Q: What surface does this minibinder cover on UPF0254 protein Maeo_0668 from Methanococcus aeolicus?

Target: MITVATAECFTLGKIGTTIHKIASGYEECKNHRYYNIINGNVKIISSSFIPSIEGAEKLLNLGAPLPKCDYEYSYSKAYTEKNDLKVAHILAKGLKNSLNCNIAIATTAGVGRGGICIISDKNEYLFTTDIEGDLISKKNIIQRQKNGIDKTINKFVEILKKEYFL

Starting binder: NEERKKIKKALREIVDDAFDIVDKADGYSFADDEIDDSPEGKFYNKIRLILNEILDIIDKIFP

This is the structural model for those sequences.
Amino acid sequence: MITVATAECFTLGKIGTTIHKIASGYEECKNHRYYNIINGNVKIISSSFIPSIEGAEKLLNLGAPLPKCDYEYSYSKAYTEKNDLKVAHILAKGLKNSLNCNIAIATTAGVGRGGICIISDKNEYLFTTDIEGDLISKKNIIQRQKNGIDKTINKFVEILKKEYFL
Amino acid sequence: NEERKKIKKALREIVDDAFDIVDKADGYSFADDEIDDSPEGKFYNKIRLILNEILDIIDKIFP
Repeated sequence: MITVATAECFTLGKIGTTIHKIASGYEECKNHRYYNIINGNVKIISSSFIPSIEGAEKLLNLGAPLPKCDYEYSYSKAYTEKNDLKVAHILAKGLKNSLNCNIAIATTAGVGRGGICIISDKNEYLFTTDIEGDLISKKNIIQRQKNGIDKTINKFVEILKKEYFL
Repeated sequence: NEERKKIKKALREIVDDAFDIVDKADGYSFADDEIDDSPEGKFYNKIRLILNEILDIIDKIFP
């Protein structure tokens, strides 16, 4: 069983819950293109939606401090794309260290394309979505979210095929 | 033995290409939470089940 943990911000926990539904064999997932790869091979040991810096720092055993936020608005704080990438990396490392999972996934996005990090047993992957978004002006939020979920799940399965021979 | 691994990989890639075509035609995203019970949605989901059956056969023949 390949163990997986997620810490998600802009993707709203949907990566972890989608993988979990497939892995545990939900009936409606039997037509999913990745059913045969994920079902019976993957276990989500923790799936967390963590929308705040404070929540991340209190829940995760982070190996490094999170960057100072670039923007504050309403009840929320946000980062530039460069800092989103740094934050995603720190969060994924924190998951790996705290849970000793095979694969850790972290996502966050403020202003820009966001940051996504996947850390496997062999490699670290750090990338953005394909969609420029802006959490402050509320531009392209849903489009960036969908793209980020799709891109992350596709990369996750690519890692399963290449590094775990599924 | 290496030829069988190459054949298995090639057949699985053909099935992946078919899934790509279906997902693009359907406008499918992993972010979608709801089951599409429309006639079009049911059609695409039946095709996906068939593609998964083909994957099962490939894995049975080339373990």

A: Its two helices and connecting loop cover the target's N31–Y34 loop and neighboring helices, including K146, D150 and I153. All structures and binding changes here come from computation, not measurement. Each variant is compared with the best design so far, the parent sequence.

Q: In the binder, D23 forms a salt bridge with target R33, F30 lies against target H32, R33, Y34, D150 and I153, A31 touches target K146 and I149, and D33 pairs with target K14. Which way does D23E+F30P+A31G+D33T shift predicted affinity?

A: Sharply upward, and this becomes the parent sequence. E23 keeps the salt bridge and also rests against target R33. P30 sits on target Y34, D150 and I153, the G31 backbone hydrogen-bonds to target T18 and D150, and T33 meets target T18, K21 and C29. Rigid proline beside flexible glycine may help the loop fit, but no single mutation can take the credit.

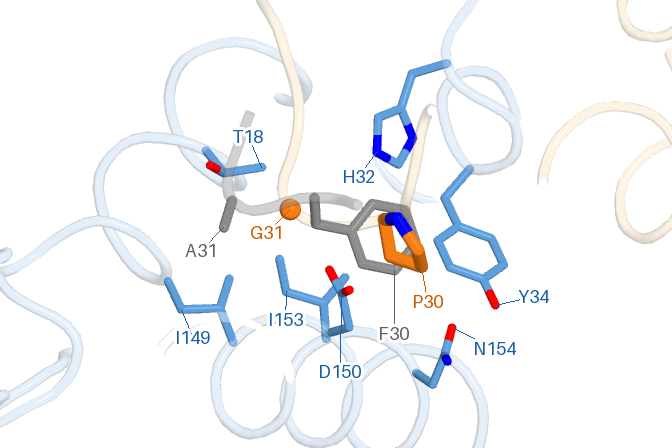
F30P+A31G near target T18, H32, Y34, D150 and I153, with old side chains gray, new ones orange and target residues blue. Each close-up shows one of several predicted models, with close polar atoms joined by dashes; the text goes by what most predictions agree on, which may be fewer bonds.

Q: Binder N52 hydrogen-bonds to the backbones of target K30 and H32, and through its own backbone to target N36. What is the predicted consequence of N52S?

A: Decline. Serine keeps only the bond to target K30, probably because it is too short to bridge both backbone sites as the amide does.

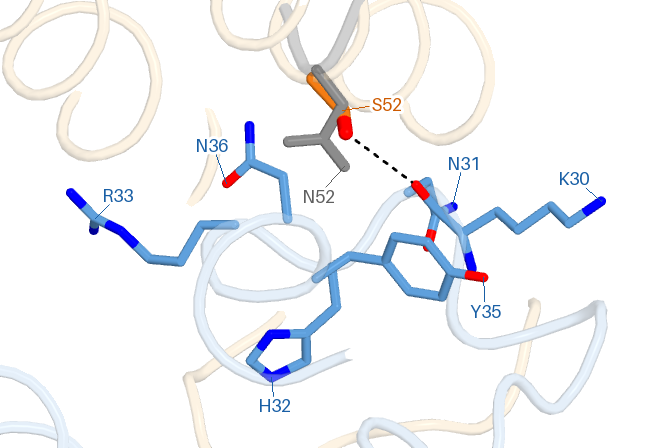
N52S beside target K30, H32 and N36.

Q: Binder R48 leans on target N31. Does R48G reduce modelled binding?

A: No, binding holds, and the parent sequence stays. Glycine hardly reaches target N31, so the arginine contact seems dispensable.

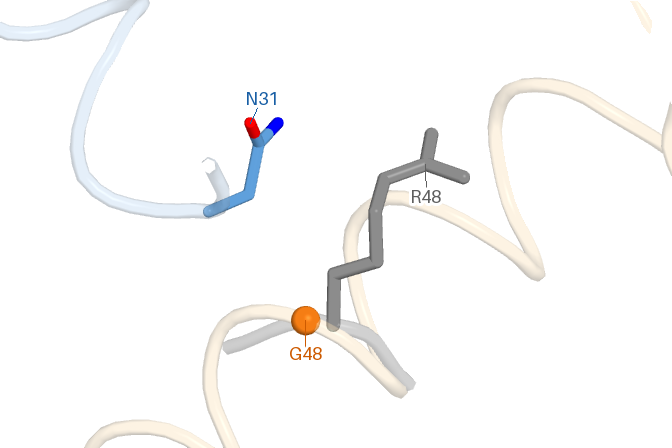
R48G beside target N31.

Q: Binder D56 only grazes target N36. True or false: D56S is expected to favor binding.

A: True, slightly, and it is carried forward. Serine is just as marginal a partner for target N36, so the contacts do not explain the gain.

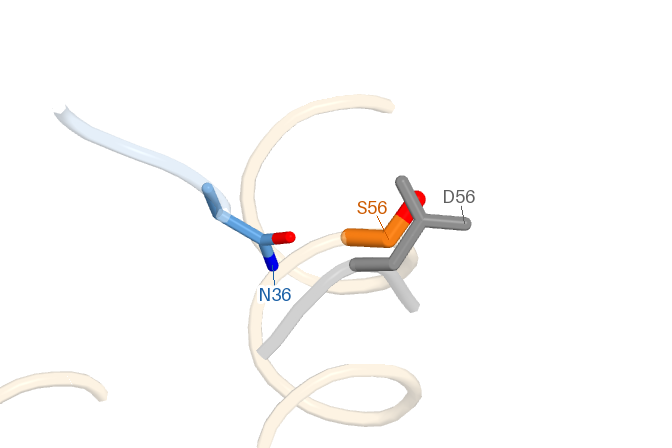
D56S beside target N36.

Q: Binder I7 has no lasting target contact, while R48 still touches target N31. Where does I7T+R48G move predicted affinity?

A: In neither direction, so neither mutation is kept. T7 finds no steady partner and G48 scarcely meets target N31, suggesting that neither original side chain contributes much.

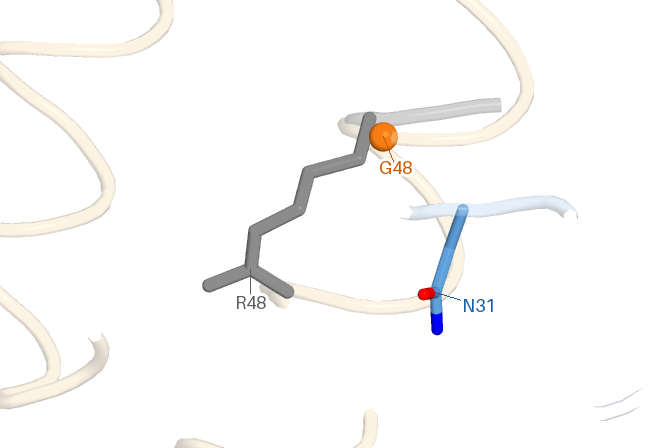
R48G next to target N31.

Q: Binder L49 rests against target K30 and N31, next to R48 on target N31. What word describes the computed effect of R48H+L49Y?

A: Decline. H48 hydrogen-bonds to the backbone of target N31, but Y49 loses most of leucine's packing, and binder Y28 and S29 lose contacts too. Tyrosine may fit poorly here, although the mutations are not separated.

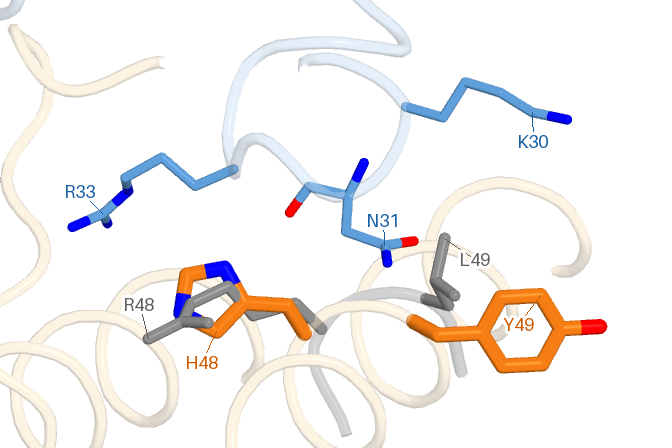
R48H+L49Y near target K30, N31 and R33.

Q: Binder F19 lies against target R33. Is F19Q predicted to reduce binding?

A: Yes, slightly. Glutamine still touches target R33 and hydrogen-bonds to its backbone, but binder D16 loses its hydrogen bond and salt bridge to that arginine. The flat aromatic ring may hold the arginine in a better position for its partners.

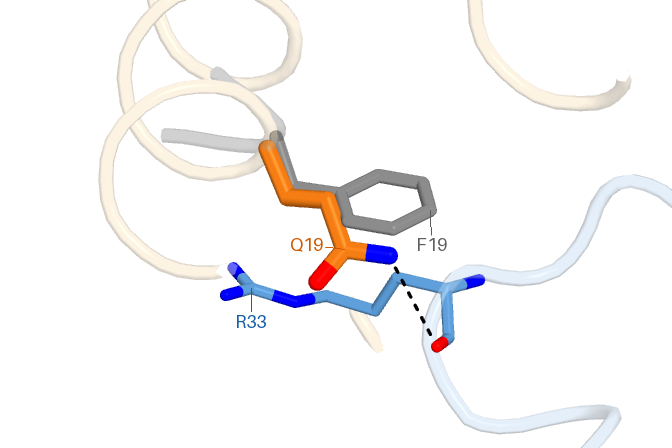
F19Q beside target R33.

Q: Binder Y28 hydrogen-bonds to target N31 and touches target H32, while R48 contacts target N31. True or false: Y28K+R48G would favor binding in the model.

A: True, by a small margin, and both mutations enter the parent sequence. K28 has no stable target contact and G48 almost none, while binder E23 settles against target R33. Since R48G alone is neutral earlier, Y28K is the likelier contributor, though its contacts do not show why.

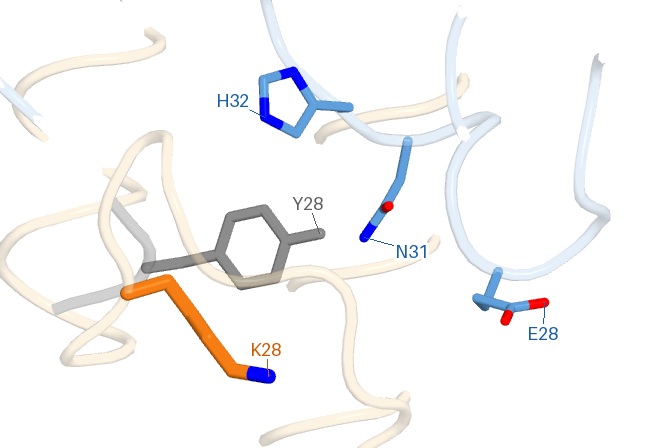
Y28K near target E28, N31 and H32.

Q: Binder I50 makes no consistent contact with the target. Which direction is affinity expected to take with I50K?

A: Neither; it is about unchanged, and the parent sequence stays. Lysine also lacks a target partner, which may explain the tolerance. Binder Y44 picks up contacts with target N31 without evident benefit.

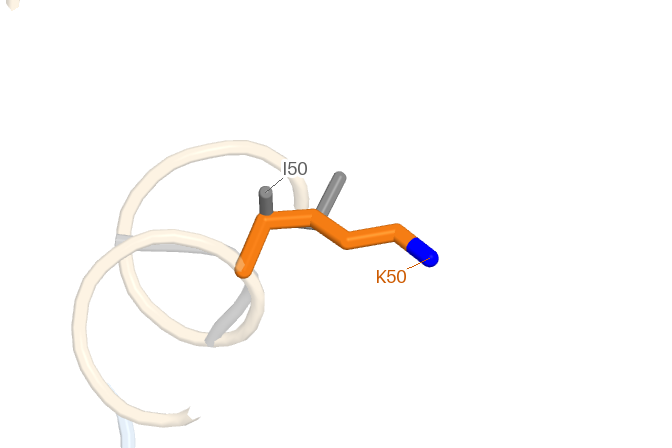
I50K, with no target residue close enough to draw.

Q: Binder D16 forms salt bridges with target R33 and K161, and N52 bonds to target K30, H32 and N36. What is predicted for D16W+N52Y?

A: Decline, and a large one. The binder cannot be placed reliably, so its new contacts are unknown. Bulky rings replacing compact polar groups could disrupt both sites, but the blame cannot be divided.

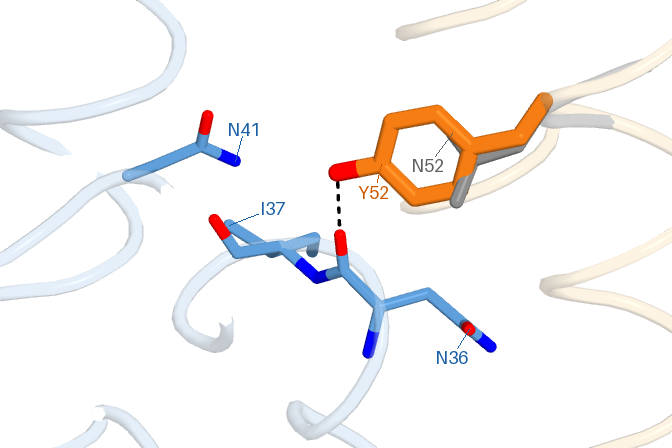
N52Y near target N36, I37 and N41, with the old binder laid onto the new pose.

Q: Binder D26 has no regular partner on the target. Does D26A weaken computed binding?

A: No, it strengthens it, and the mutation is kept. Alanine has no partner either. Elsewhere, binder T33 gains packing against target T18 and K21, Y44 bonds to the backbone of target N31, and binder D32 loses its salt bridge with target K146. The benefit is probably indirect, perhaps because alanine steadies the helix leading into the loop.

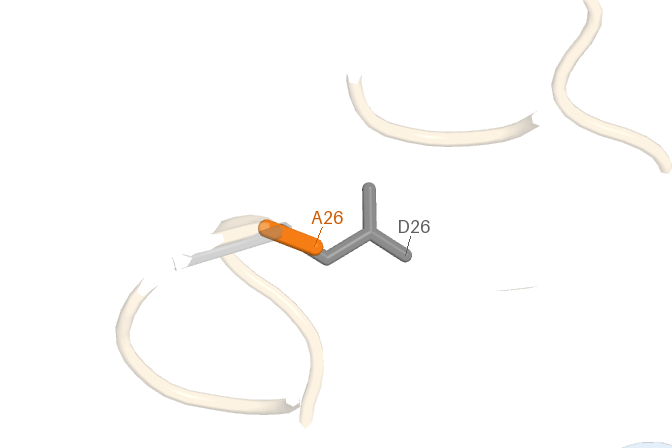
D26A, with no target residue near enough to show.

Q: Binder D20 makes a salt bridge with target R33. True or false: the prediction favors D20W.

A: False; it disfavors it. Tryptophan only brushes target R33, and binder D16 also loses its salt bridge there. That arginine appears to prefer a small carboxylate at this position to a large neutral ring.

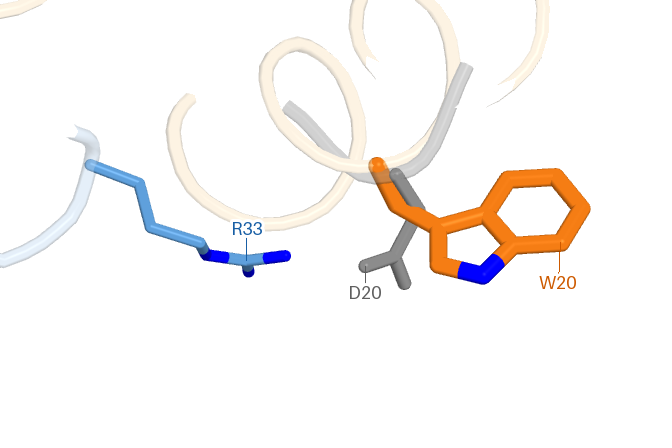
D20W beside target R33.

Q: In the binder, E23 pairs with target R33, G31 bonds to target D150, T33 contacts target T18, K21 and C29, and N45 bonds to target N31. How does E23L+G31A+T33D+N45S shift modelled affinity?

A: Downward. Binder D33 forms salt bridges with target K14 and K21, and A31 and S45 retain their hydrogen bonds. However, L23 cannot pair with the charge of target R33, and binder Y44 lets go of target N31. These losses may outweigh the gains, though no mutation is isolated.

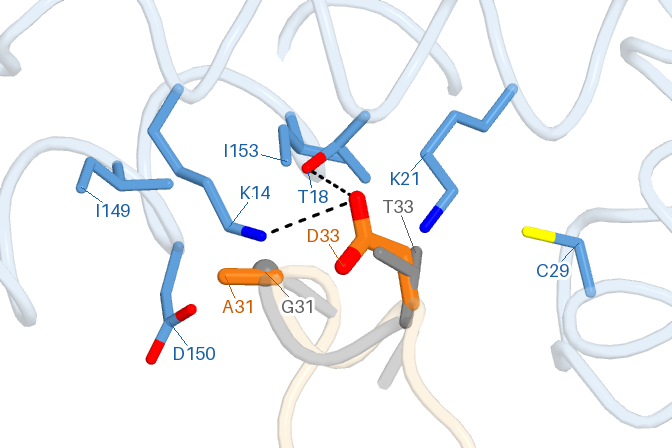
T33D+G31A near target K14, T18, K21 and D150.

Q: Binder P30 sits on target Y34, D150 and I153, while the G31 backbone bonds to target D150. What verdict sums up the prediction for P30F+G31A?

A: Decline, a steep one. Both new residues contact target R33 and lose target D150, suggesting a shifted pose. The proline–glycine pair probably shapes the loop for this surface, though their separate contributions remain unresolved.

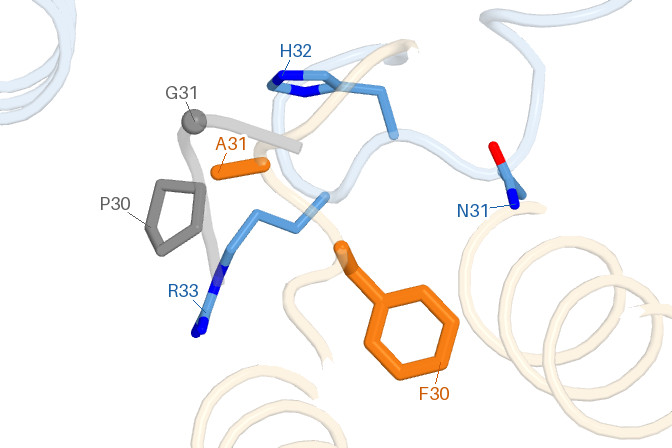
P30F+G31A near target N31, H32 and R33, with the old binder laid onto the new pose.

Q: Which design is best overall?

A: The one carrying D23E+D26A+Y28K+F30P+A31G+D33T+R48G+D56S. It is predicted to bind far better than the start, with a confidently modelled interface.

Final binder: NEERKKIKKALREIVDDAFDIVEKAAGKSPGDTEIDDSPEGKFYNKIGLILNEILSIIDKIFP

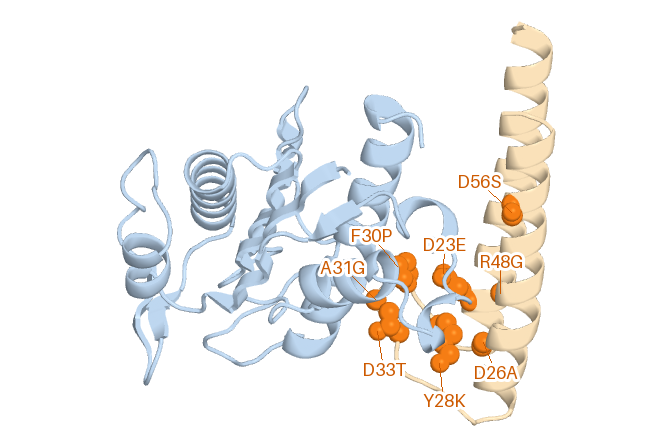
The whole final complex, with the target pale blue, the binder pale orange and side chains that differ from the start as orange spheres.

Q: What does this target want from a binder?

A: The predictions favor a first helix that surrounds target R33 with acidic D16, D20 and E23 and aromatic F19. In the binder's loop, they favor P30 and G31 against the target surface around D150, accompanied by T33 against target T18, K21 and C29. Alanine is preferred to aspartate at binder position 26.

On the second helix, they favor the N52 amide for bonding to the target backbone, and probably aliphatic L49 against target K30 and N31. Binder positions 7, 48 and 50 tolerate the mutations tried, and Y28 and D56 are dispensable.

They disfavor shortening binder N52 to serine, replacing D20 with tryptophan and, mildly, exchanging F19 for glutamine. Above all, they argue against placing bulky aromatics at binder positions 16 and 52 together, or giving up the loop's proline–glycine pair.